# Recognition of a MobA-like NTP transferase domain by a minibinder

The target was a MobA-like NTP transferase domain-containing protein from Bacillales.

Target sequence: MKITGLYLAAGHSLRMGMNKLSLPFGDHLLGMWALEKAIHSQLDEIIIISNQVNALPYKTAEDEICMVTMIEGEGPNQSDSIKAGLDKAIEYQSDAIMILLADQPFISTKIINQLINIYKQDHTRSFVAPLMDESMRPPILLSKTLFKDLYKLEGDQGAKQILMEKRQEGVLVPFLDRKIFVDIDTIDEYLFWTQNIQSMSLEESNE

Starting binder sequence: NRELFARLGELFREAIVAESKDEKREALRQAAEVLAELAETEEERAVVEQLFRVLDYEDFPERFQALFIRFLQLMKERRQ

Structure prediction before any mutation:
Amino acid sequence: MKITGLYLAAGHSLRMGMNKLSLPFGDHLLGMWALEKAIHSQLDEIIIISNQVNALPYKTAEDEICMVTMIEGEGPNQSDSIKAGLDKAIEYQSDAIMILLADQPFISTKIINQLINIYKQDHTRSFVAPLMDESMRPPILLSKTLFKDLYKLEGDQGAKQILMEKRQEGVLVPFLDRKIFVDIDTIDEYLFWTQNIQSMSLEESNE
Amino acid sequence: NRELFARLGELFREAIVAESKDEKREALRQAAEVLAELAETEEERAVVEQLFRVLDYEDFPERFQALFIRFLQLMKERRQ
């Protein structure tokens, strides 16, 4: 079974024109935190979809098992990024994908692995998604049986749009800690969270 | 000014990947120069002066980041 991460890192600017993913956040750039956690997860490979080649500094470790490929998105919207990554995942013969957002710095390797393990236990379920405050949250794992539906996405729609009508086909994993799924979209959110992270480390475990 | 903000992001990326303290210090020094071009108030310029001074400290990356956050707060207050 081959599970490919689609790491969405395209087109996210703060109001003042700065690429939010390139802002310092702890001892890394904002857009690197979830990427590093995904690289050290059970994902077999990661496709980074970005508007700017080399916007996220990534160094391949000599003993790294996870293959990382960077591609450019084919349009301005989240659905364009998903479709570009999906094309590549199909080329790589992936059995499932996991959609991850680069602006969610608190996602952990543990959560990624939890979702993967749930999917591996029951392949009859077409997706696995966190549920918080009655809403599905990325990262979302989708079986290849849903790939045709993903091509129907438009504009800034994410996987959640097609999964709302398919709740019984997947597994919804409840979470109570809102911090895990925080996404940073505004300068106010950046200022708040960067002051409250203290000294975050990539060596963080078991959250 | 989009060009200045794009340069700032590139410099932060260079600082993160720098293999030596000297390279990291130089990237942050150039970032301070970009912030000097963005400064419009006396308070903002004072923070920029501090940004240049902290580069001589052993823990300059952490000090620089704290001052950068302060600079962004001042810019946001100016636009209210």
């Amino acid at each position: 079974m081959k599970i490919t991460g689609l790491y969405l890192a395209a087109g996210h600017s703060l109001r003042m024109g700065m690429n939010k993913l390139s802002l310092p956040f702890g001892d890394h750039l904002l857009g690197m935190w979830a990427l590093e956690k995904a690289i050290h997860s059970q994902l077999d490979e990661i496709i980074i979809i970005s508007n700017q080649v080399n916007a996220l500094p990534y160094k391949t470790a000599e003993d790294e098992i996870c293959m990382v490929t960077m591609i450019e998105g084919e349009g301005p919207n989240q659905s364009d990024s998903i479709k570009a990554g999906l094309d590549k995942a199909i080329e790589y013969q992936s059995d499932a994908i996991m959609i991850l957002l680069a602006d969610q710095p608190f996602i952990s390797t543990k959560i990624i692995n939890q979702l993967i393990n749930i999917y591996k236990q029951d392949h009859t379920r077409s997706f696995v998604a966190p549920l918080m405050d009655e809403s599905m949250r990325p990262p979302i794992l989708l079986s290849k049986t849903l790939f045709k539906d993903l091509y129907k996405l438009e504009g800034d729609q994410g996987a959640k749009q097609i999964l709302m009508e398919k709740r019984q086909e997947g597994v919804l994993v409840p979470f109570l800690d809102r911090k895990i799924f925080v996404d940073i979209d505004t300068i106010d959110e950046y200022l708040f969270w960067t002051q409250n992270i203290q000294s975050m480390s990539l060596e963080e475990s078991n959250e | 000014n989009r060009e200045l903000f794009a340069r700032l992001g590139e410099l932060f990326r260079e600082a993160i990947v720098a293999e030596s303290k000297d390279e990291k210090r130089e990237a942050l020094r150039q970032a301070a120069e970009v912030l000097a071009e963005l400064a419009e108030t006396e308070e903002e310029r004072a923070v920029v002066e501090q940004l240049f001074r902290v580069l001589d400290y052993e823990d300059f990356p952490e000090r620089f980041q704290a001052l950068f956050i302060r600079f962004l707060q001042l810019m946001k207050e100016r636009r209210q």

None of these binders was made or tested, and all structures and effects on binding were computed.

## The contact faces of helices 1 and 4

The first mutant changed the binder's I to V at position 16, in helix 1, and L to M at position 72, in helix 4. It was predicted to bind less strongly than the starting design, which remained the baseline. I16 had rested against target H28, L29 and M32, and L72 against target Y190. Valine reaches less far and methionine is more flexible, so either could have loosened the fit, but the mutant could not be placed reliably on the target.

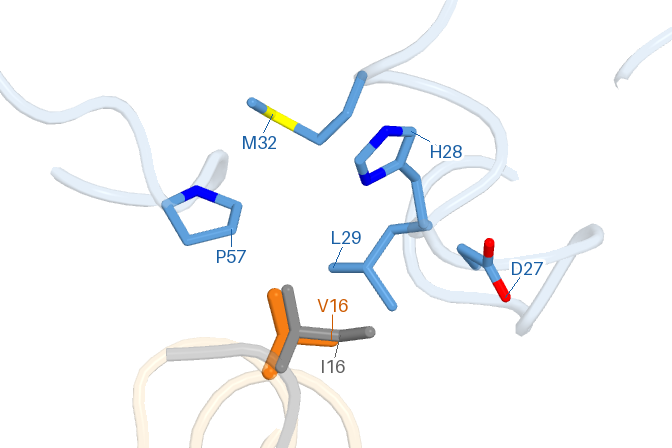
I to V at position 16, with the old side chain in gray, the new one in orange, and target residues including H28, L29 and M32 in blue. Only one of the repeated predictions is pictured each time, with dashes for its possible hydrogen bonds; the description keeps to bonds found in a majority of the models.

Carrying L to N at position 8 and F to M at position 68, the binder was expected to attach far less firmly. No dependable binding geometry emerged. In the baseline, L8 in helix 1 grazed target M18, while F68 in helix 4 lay against target L23 and P24. Losing the aromatic ring or putting an amide in place of leucine could each have weakened nonpolar packing.

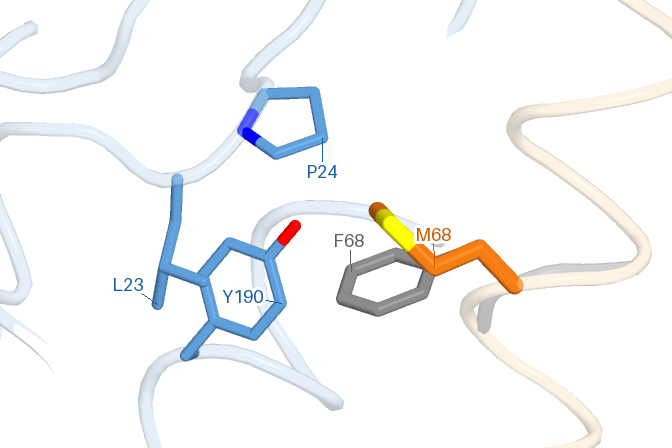
F to M at position 68 near target L23, P24 and Y190, with the mutant laid onto the earlier pose.

G to W at position 9 with V to Q at position 17, both in helix 1, was likely to be highly detrimental to binding. G9 had lightly touched target S22, and V17 had met target P57. The mutant's placement was uncertain, but tryptophan may have crowded a close approach, and polar glutamine may have been a poor partner for the proline ring.

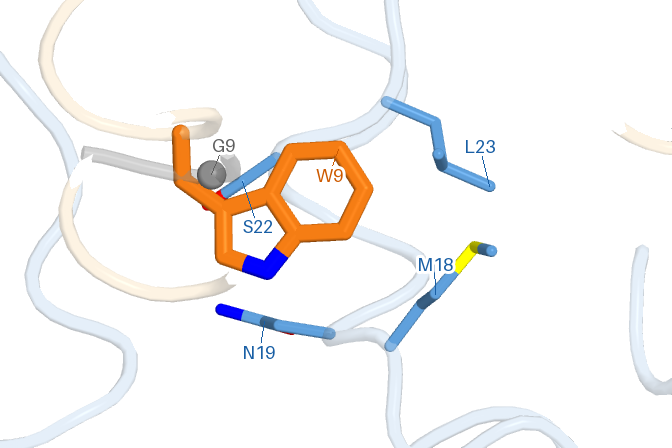
G to W at position 9 near target M18, N19, S22 and L23.

For F to I at position 5 with L to I at position 72, the prediction was much worse binding. F5, early in helix 1, had covered target M16 and M18, while L72 had adjoined target Y190. Both positions stayed hydrophobic, yet no convincing complex was obtained, which suggested that shape mattered at one or both. Isoleucine branches close to the backbone and fills space differently from either residue it replaced.

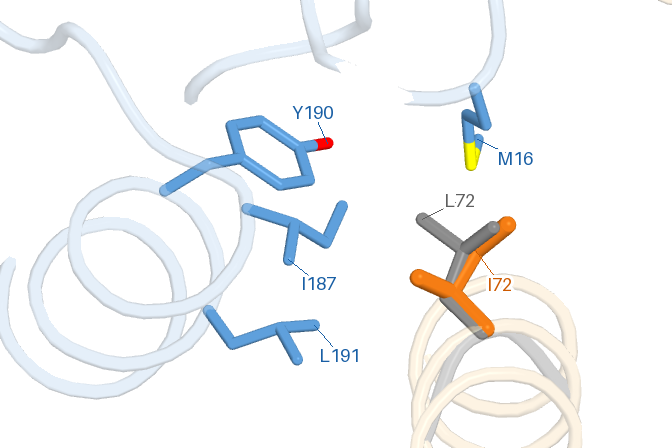
L to I at position 72 near target I187, Y190 and L191, with the mutant superimposed on the earlier pose.

## Position 16 and the tip of helix 4

I to E at position 16 was assessed alone, and the mutant was predicted to bind far more strongly. It became the baseline. Isoleucine had offered only nonpolar contact to target H28, L29 and M32. Glutamate lay along target H28, L29 and P57 and formed hydrogen bonds to H28 and the backbone of L29. Satisfying these polar groups on the target loop probably drove the gain. Elsewhere, binder F12 reached target M18, and target K59 gained a contact with binder V17 and a salt bridge with binder E19.

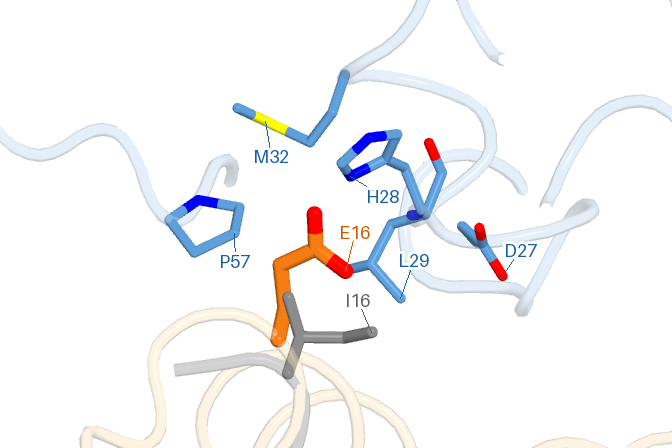
I to E at position 16 near target H28, L29, M32 and P57.

With R to H at position 79, at the end of helix 4, the binder was expected to attach about as firmly as before, and the mutation was not kept. Arginine had only brushed target M16, and histidine found no lasting partner, as might be expected at the rim of an interface. Binder L8 and F12 lost contact with target M18 at no evident cost.

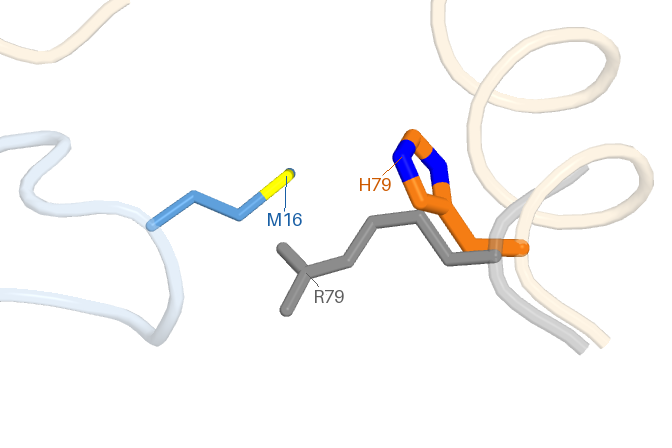
R to H at position 79 near target M16.

## Along helix 1 and across to helix 4

L to S at position 8 with F to Y at position 12 was likely to harm binding severely. In the baseline, both residues touched target M18, and F12 also met target P24. The mutant had no trustworthy pose. Serine removed nonpolar surface and tyrosine added a hydroxyl that would need a partner, so either might have been ill suited to this hydrophobic patch.

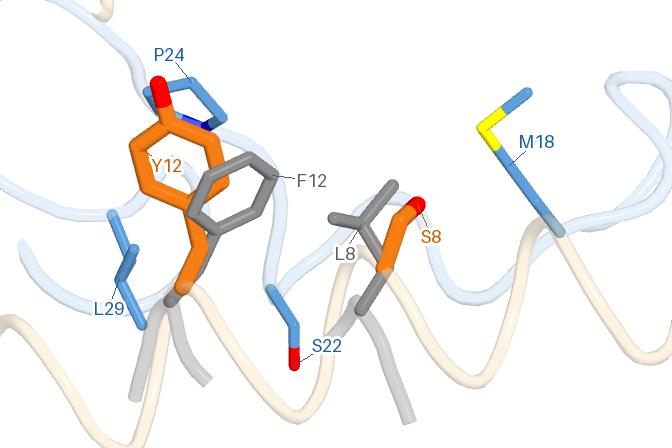
F to Y at position 12 and L to S at position 8 near target M18, S22, P24 and L29.

The computed consequence of F to Y at position 5 with R to G at position 13 was a gain in binding, and both mutations joined E16 in the baseline. The ring at position 5 moved from target M16 and M18 to G17 and M18. R13 had hydrogen-bonded to target S22 and the N54 backbone and leaned on L29, A55 and P57, whereas glycine merely skimmed L29 and P57.

Binder E10 now hydrogen-bonded to target N54, binder L72 and R79 reached target M18 and M16 respectively, and binder F12 left M18. Removing the long arginine may have let the surfaces settle together, although its effect could not be separated from that of the tyrosine.

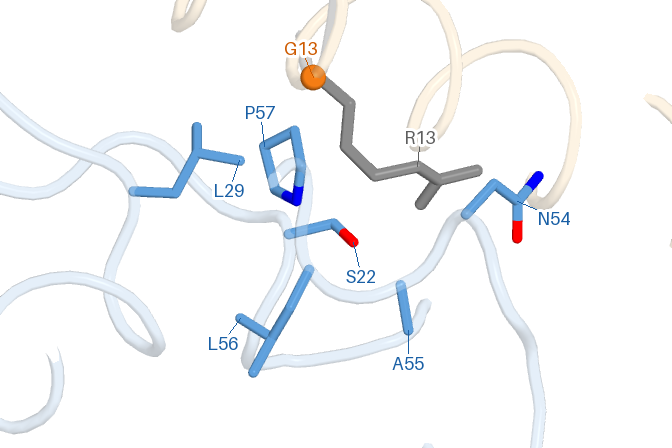
R to G at position 13 near target S22, L29, N54 and P57.

For E to G at position 16 with F to L at position 68, the prediction was far worse binding, without a reliable model of the complex. Glycine could not supply the side-chain hydrogen bonds to target H28 and the L29 backbone, and it also tends to destabilize helices. Leucine lacked the broad ring that had faced target L23 and P24. Either loss could have accounted for the result.

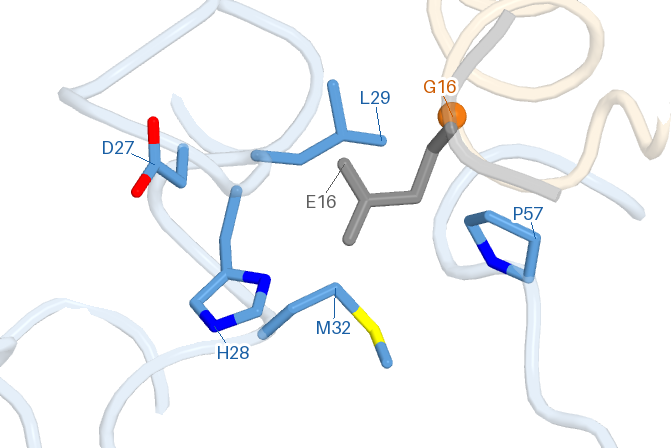
E to G at position 16 near target H28, L29, M32 and P57.

The mutant with F to W at position 12 and E to Q at position 19, in the loop after helix 1, was predicted to bind less strongly. Tryptophan kept the contact with target P24, but neutral glutamine gave up the salt bridge to target K59 and scarcely reached it. Binder L8 lost target M18, while binder Q65 gained a hydrogen bond to the target G26 backbone. The missing charge pair was a plausible cause, as was the bulkier ring.

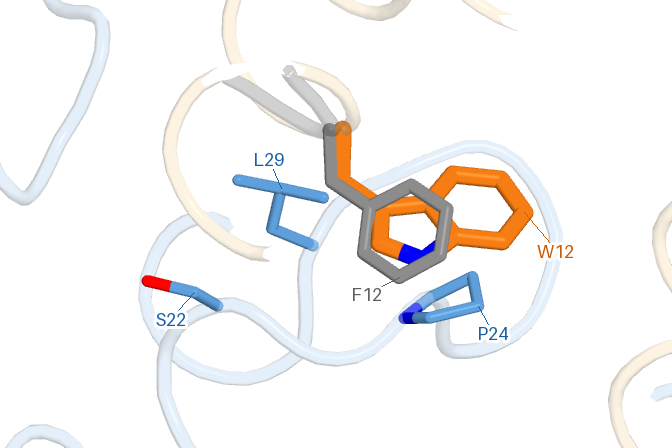
F to W at position 12 near target S22, P24 and L29.

Carrying V to D at position 17 and Q to L at position 73, the binder was expected to hold the target far less firmly, and its position was left unresolved. V17 had nestled against target P57 and K59, and Q73, in helix 4, against target L191. Aspartate near lysine and leucine near leucine might seem good matches. The cost of burying a charge against proline may have outweighed them, though neither mutation was tried alone.

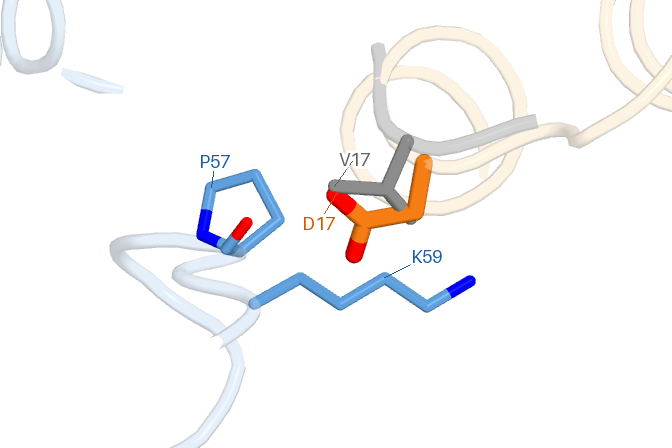
V to D at position 17 near target P57 and K59, with the mutant laid onto the earlier pose.

Y to N at position 5 with E to Y at position 16 was likely to be about neutral for binding, and the baseline stood. Asparagine stayed against target G17 and M18 and added a hydrogen bond to the M16 backbone. Y16 preserved the hydrogen bond to target H28 and the packing with H28, L29 and M32, but lacked glutamate's P57 contact and its bond to the L29 backbone. The mutations may each have been harmless, or their effects may have cancelled.

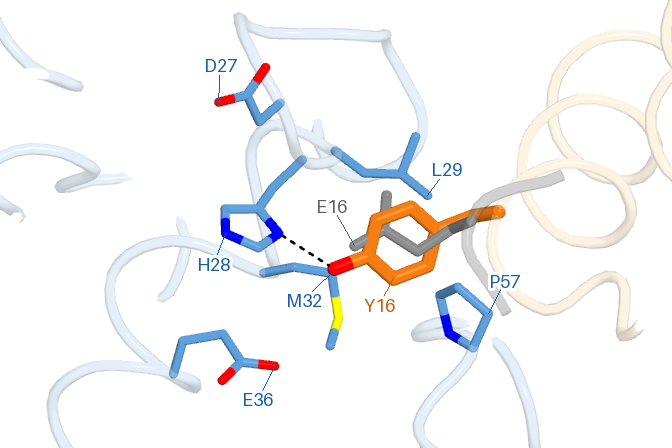
E to Y at position 16 near target H28, L29, M32 and E36.

## Helix 4 and its companions on helix 1

The modelled consequence of L to F at position 8 with L to V at position 72 was a large loss of binding. The binder adopted a different pose. Position 8 left target M18 for I187 and L191, while position 72 kept target Y190 but exchanged M18 for T194. Enlarging one side chain and shortening the other may have reshaped the binding face too much for the original fit.

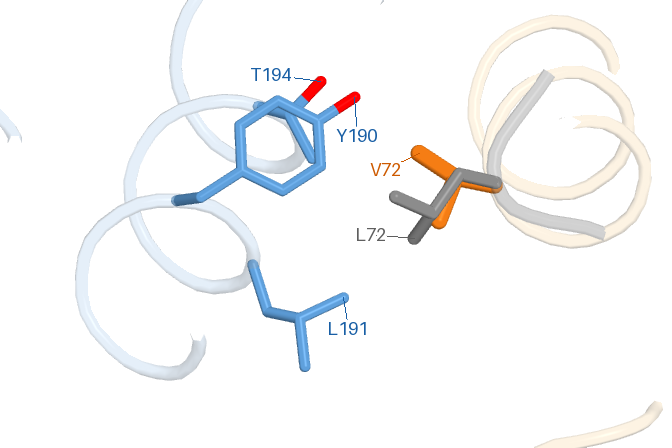
L to V at position 72 near target Y190, L191 and T194, with the old binder laid onto the new pose.

For G to M at position 13 with Q to S at position 65, the prediction was worse binding. Methionine made fuller contact with target L29 and P57 than glycine had, while the short serine in helix 4 nearly lost target P24. Binder L72 gained target M16 and I187, but binder E10 and V17 parted from target N54 and K59 respectively, and binder E62 came close to the like charge of target D27. The added packing apparently did not repay these costs.

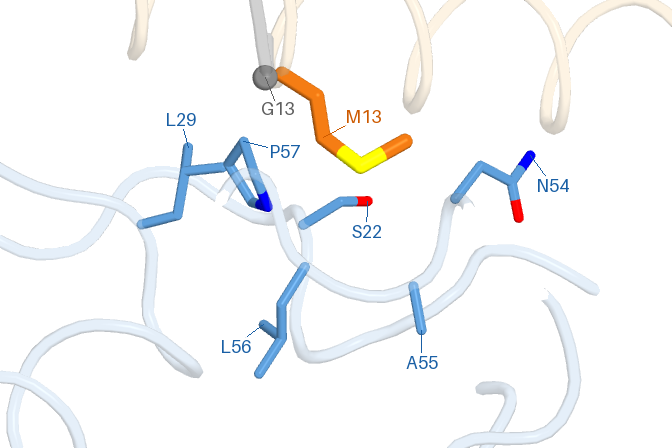
G to M at position 13 near target L29, N54 and P57.

The mutant combining E to Y at position 16 with R to M at position 79 was predicted to bind more strongly, and it became the baseline. Tyrosine gave up the bond to the target L29 backbone but hydrogen-bonded to H28 and spread across H28, L29, M32 and P57. M79 touched target M16 more lightly than arginine had. Binder Q65 gained a hydrogen bond to the target G26 backbone, and binder E10 lost its bond to target N54. These contacts did not clearly explain the gain, and since Y16 had also appeared in a neutral pair, neither mutation could take sole credit.

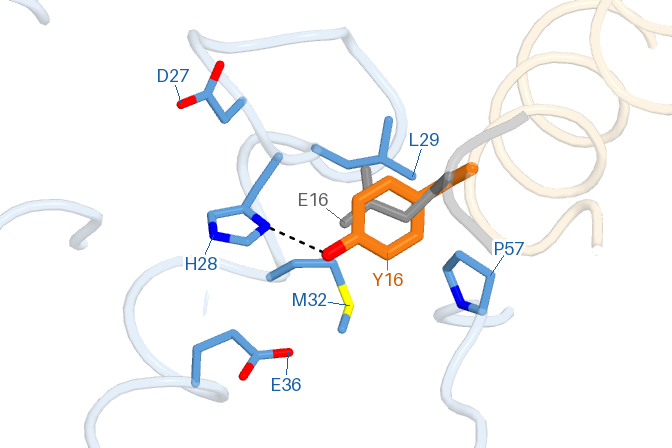
E to Y at position 16 near target H28, L29, M32 and P57.

With F to V at position 68 and L to W at position 72, a turn apart on helix 4, the binder was expected to attach much less firmly. Valine lost the hold on target L23 and P24, and tryptophan met target M16 and L23 where leucine had met I187 and Y190. The pose shifted, and binder M75 lost target M16. A large ring at position 72 seemed unable to stand in for the one at position 68.

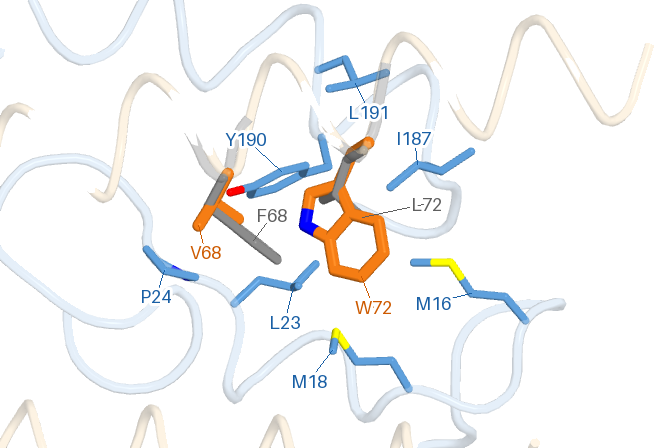
L to W at position 72 and F to V at position 68 near target M16, L23, P24, I187 and Y190.

## The start of helix 1 and the rim

G to H at position 9 with M to V at position 79 was likely to be detrimental to binding. Where glycine had hardly met target S22, histidine contacted N19, S22 and N54 and hydrogen-bonded to N19, S22 and the A55 backbone. V79 lost the light touch on target M16, binder M75 also left M16, and binder Q65 lost its bond to the target G26 backbone. The new polar contacts may not have repaid the cost of displacing water and disturbing helix 4, though valine could also have contributed.

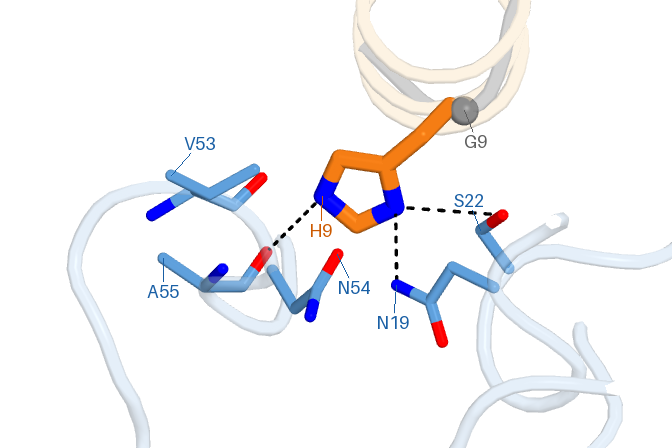
G to H at position 9 near target N19, S22, N54 and A55.

R to S at position 2 made essentially no difference to computed binding and was not carried forward. Arginine had only grazed target G17, and serine made no persistent contact, which suggested a peripheral position. Binder M75 lost its contact with target M16 without an apparent penalty.

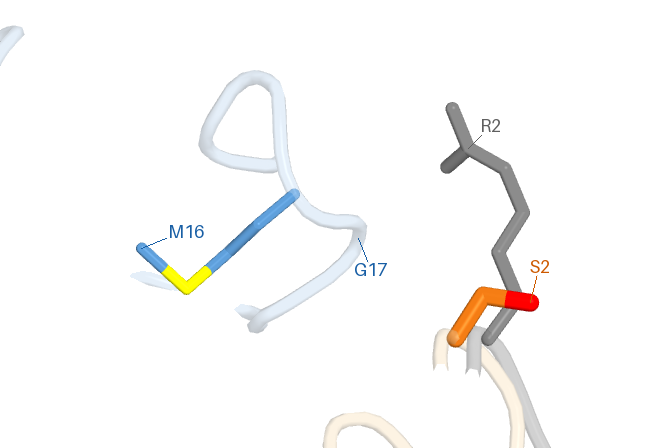
R to S at position 2 near target M16 and G17.

## The interface as a whole

The best design differed from the start by F to Y at position 5, R to G at position 13, I to Y at position 16 and R to M at position 79. It was predicted to bind far better than the start, through a confidently modelled interface.

Final binder sequence: NRELYARLGELFGEAYVAESKDEKREALRQAAEVLAELAETEEERAVVEQLFRVLDYEDFPERFQALFIRFLQLMKERMQ

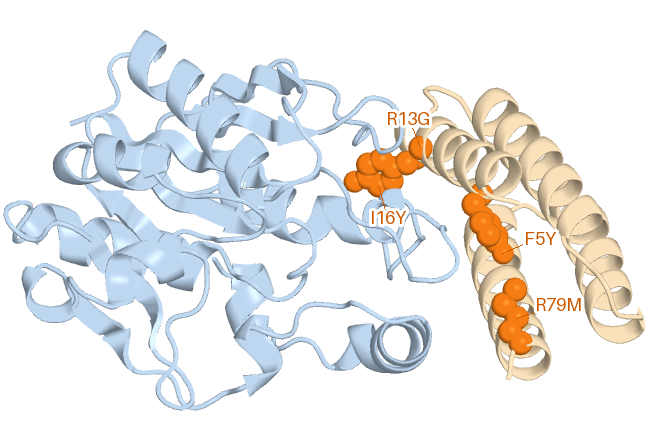
The whole final complex, with the target in pale blue, the binder in pale orange and the side chains that differ from the start as orange spheres.

On helix 1, the predictions favored a side chain at position 16 that could both lie along target H28 and L29 and hydrogen-bond to H28, as glutamate and tyrosine did. They also favored nonpolar V17 against target P57, a negative charge at nearby position 19 for target K59, F12 against target P24, and leucine at position 8. Position 5 covered the target's M16 to M18 loop with an aromatic ring, although asparagine was tolerated in one pairing. Glycine was preferred at positions 9 and 13, where larger residues made more contacts but belonged to poorer designs.

On helix 4, the favored arrangement placed Q65 at target P24 and the G26 backbone, aromatic F68 against target L23 and P24, and L72 against target I187 and Y190. Binder I69, Q73 and K76 lined the same target helix, with K76 forming a salt bridge to target D188, though I69 and K76 were never varied. Positions 2 and 79 appeared more permissive.

The predictions disfavored mutants that shortened position 16, removed the ring at 68, replaced leucine at 8 or 72, enlarged 9 or 12, or made 17 polar. Because those mutations came in pairs, each warning is provisional. The clearest single preference was for packing combined with hydrogen bonding at the target's H28 loop.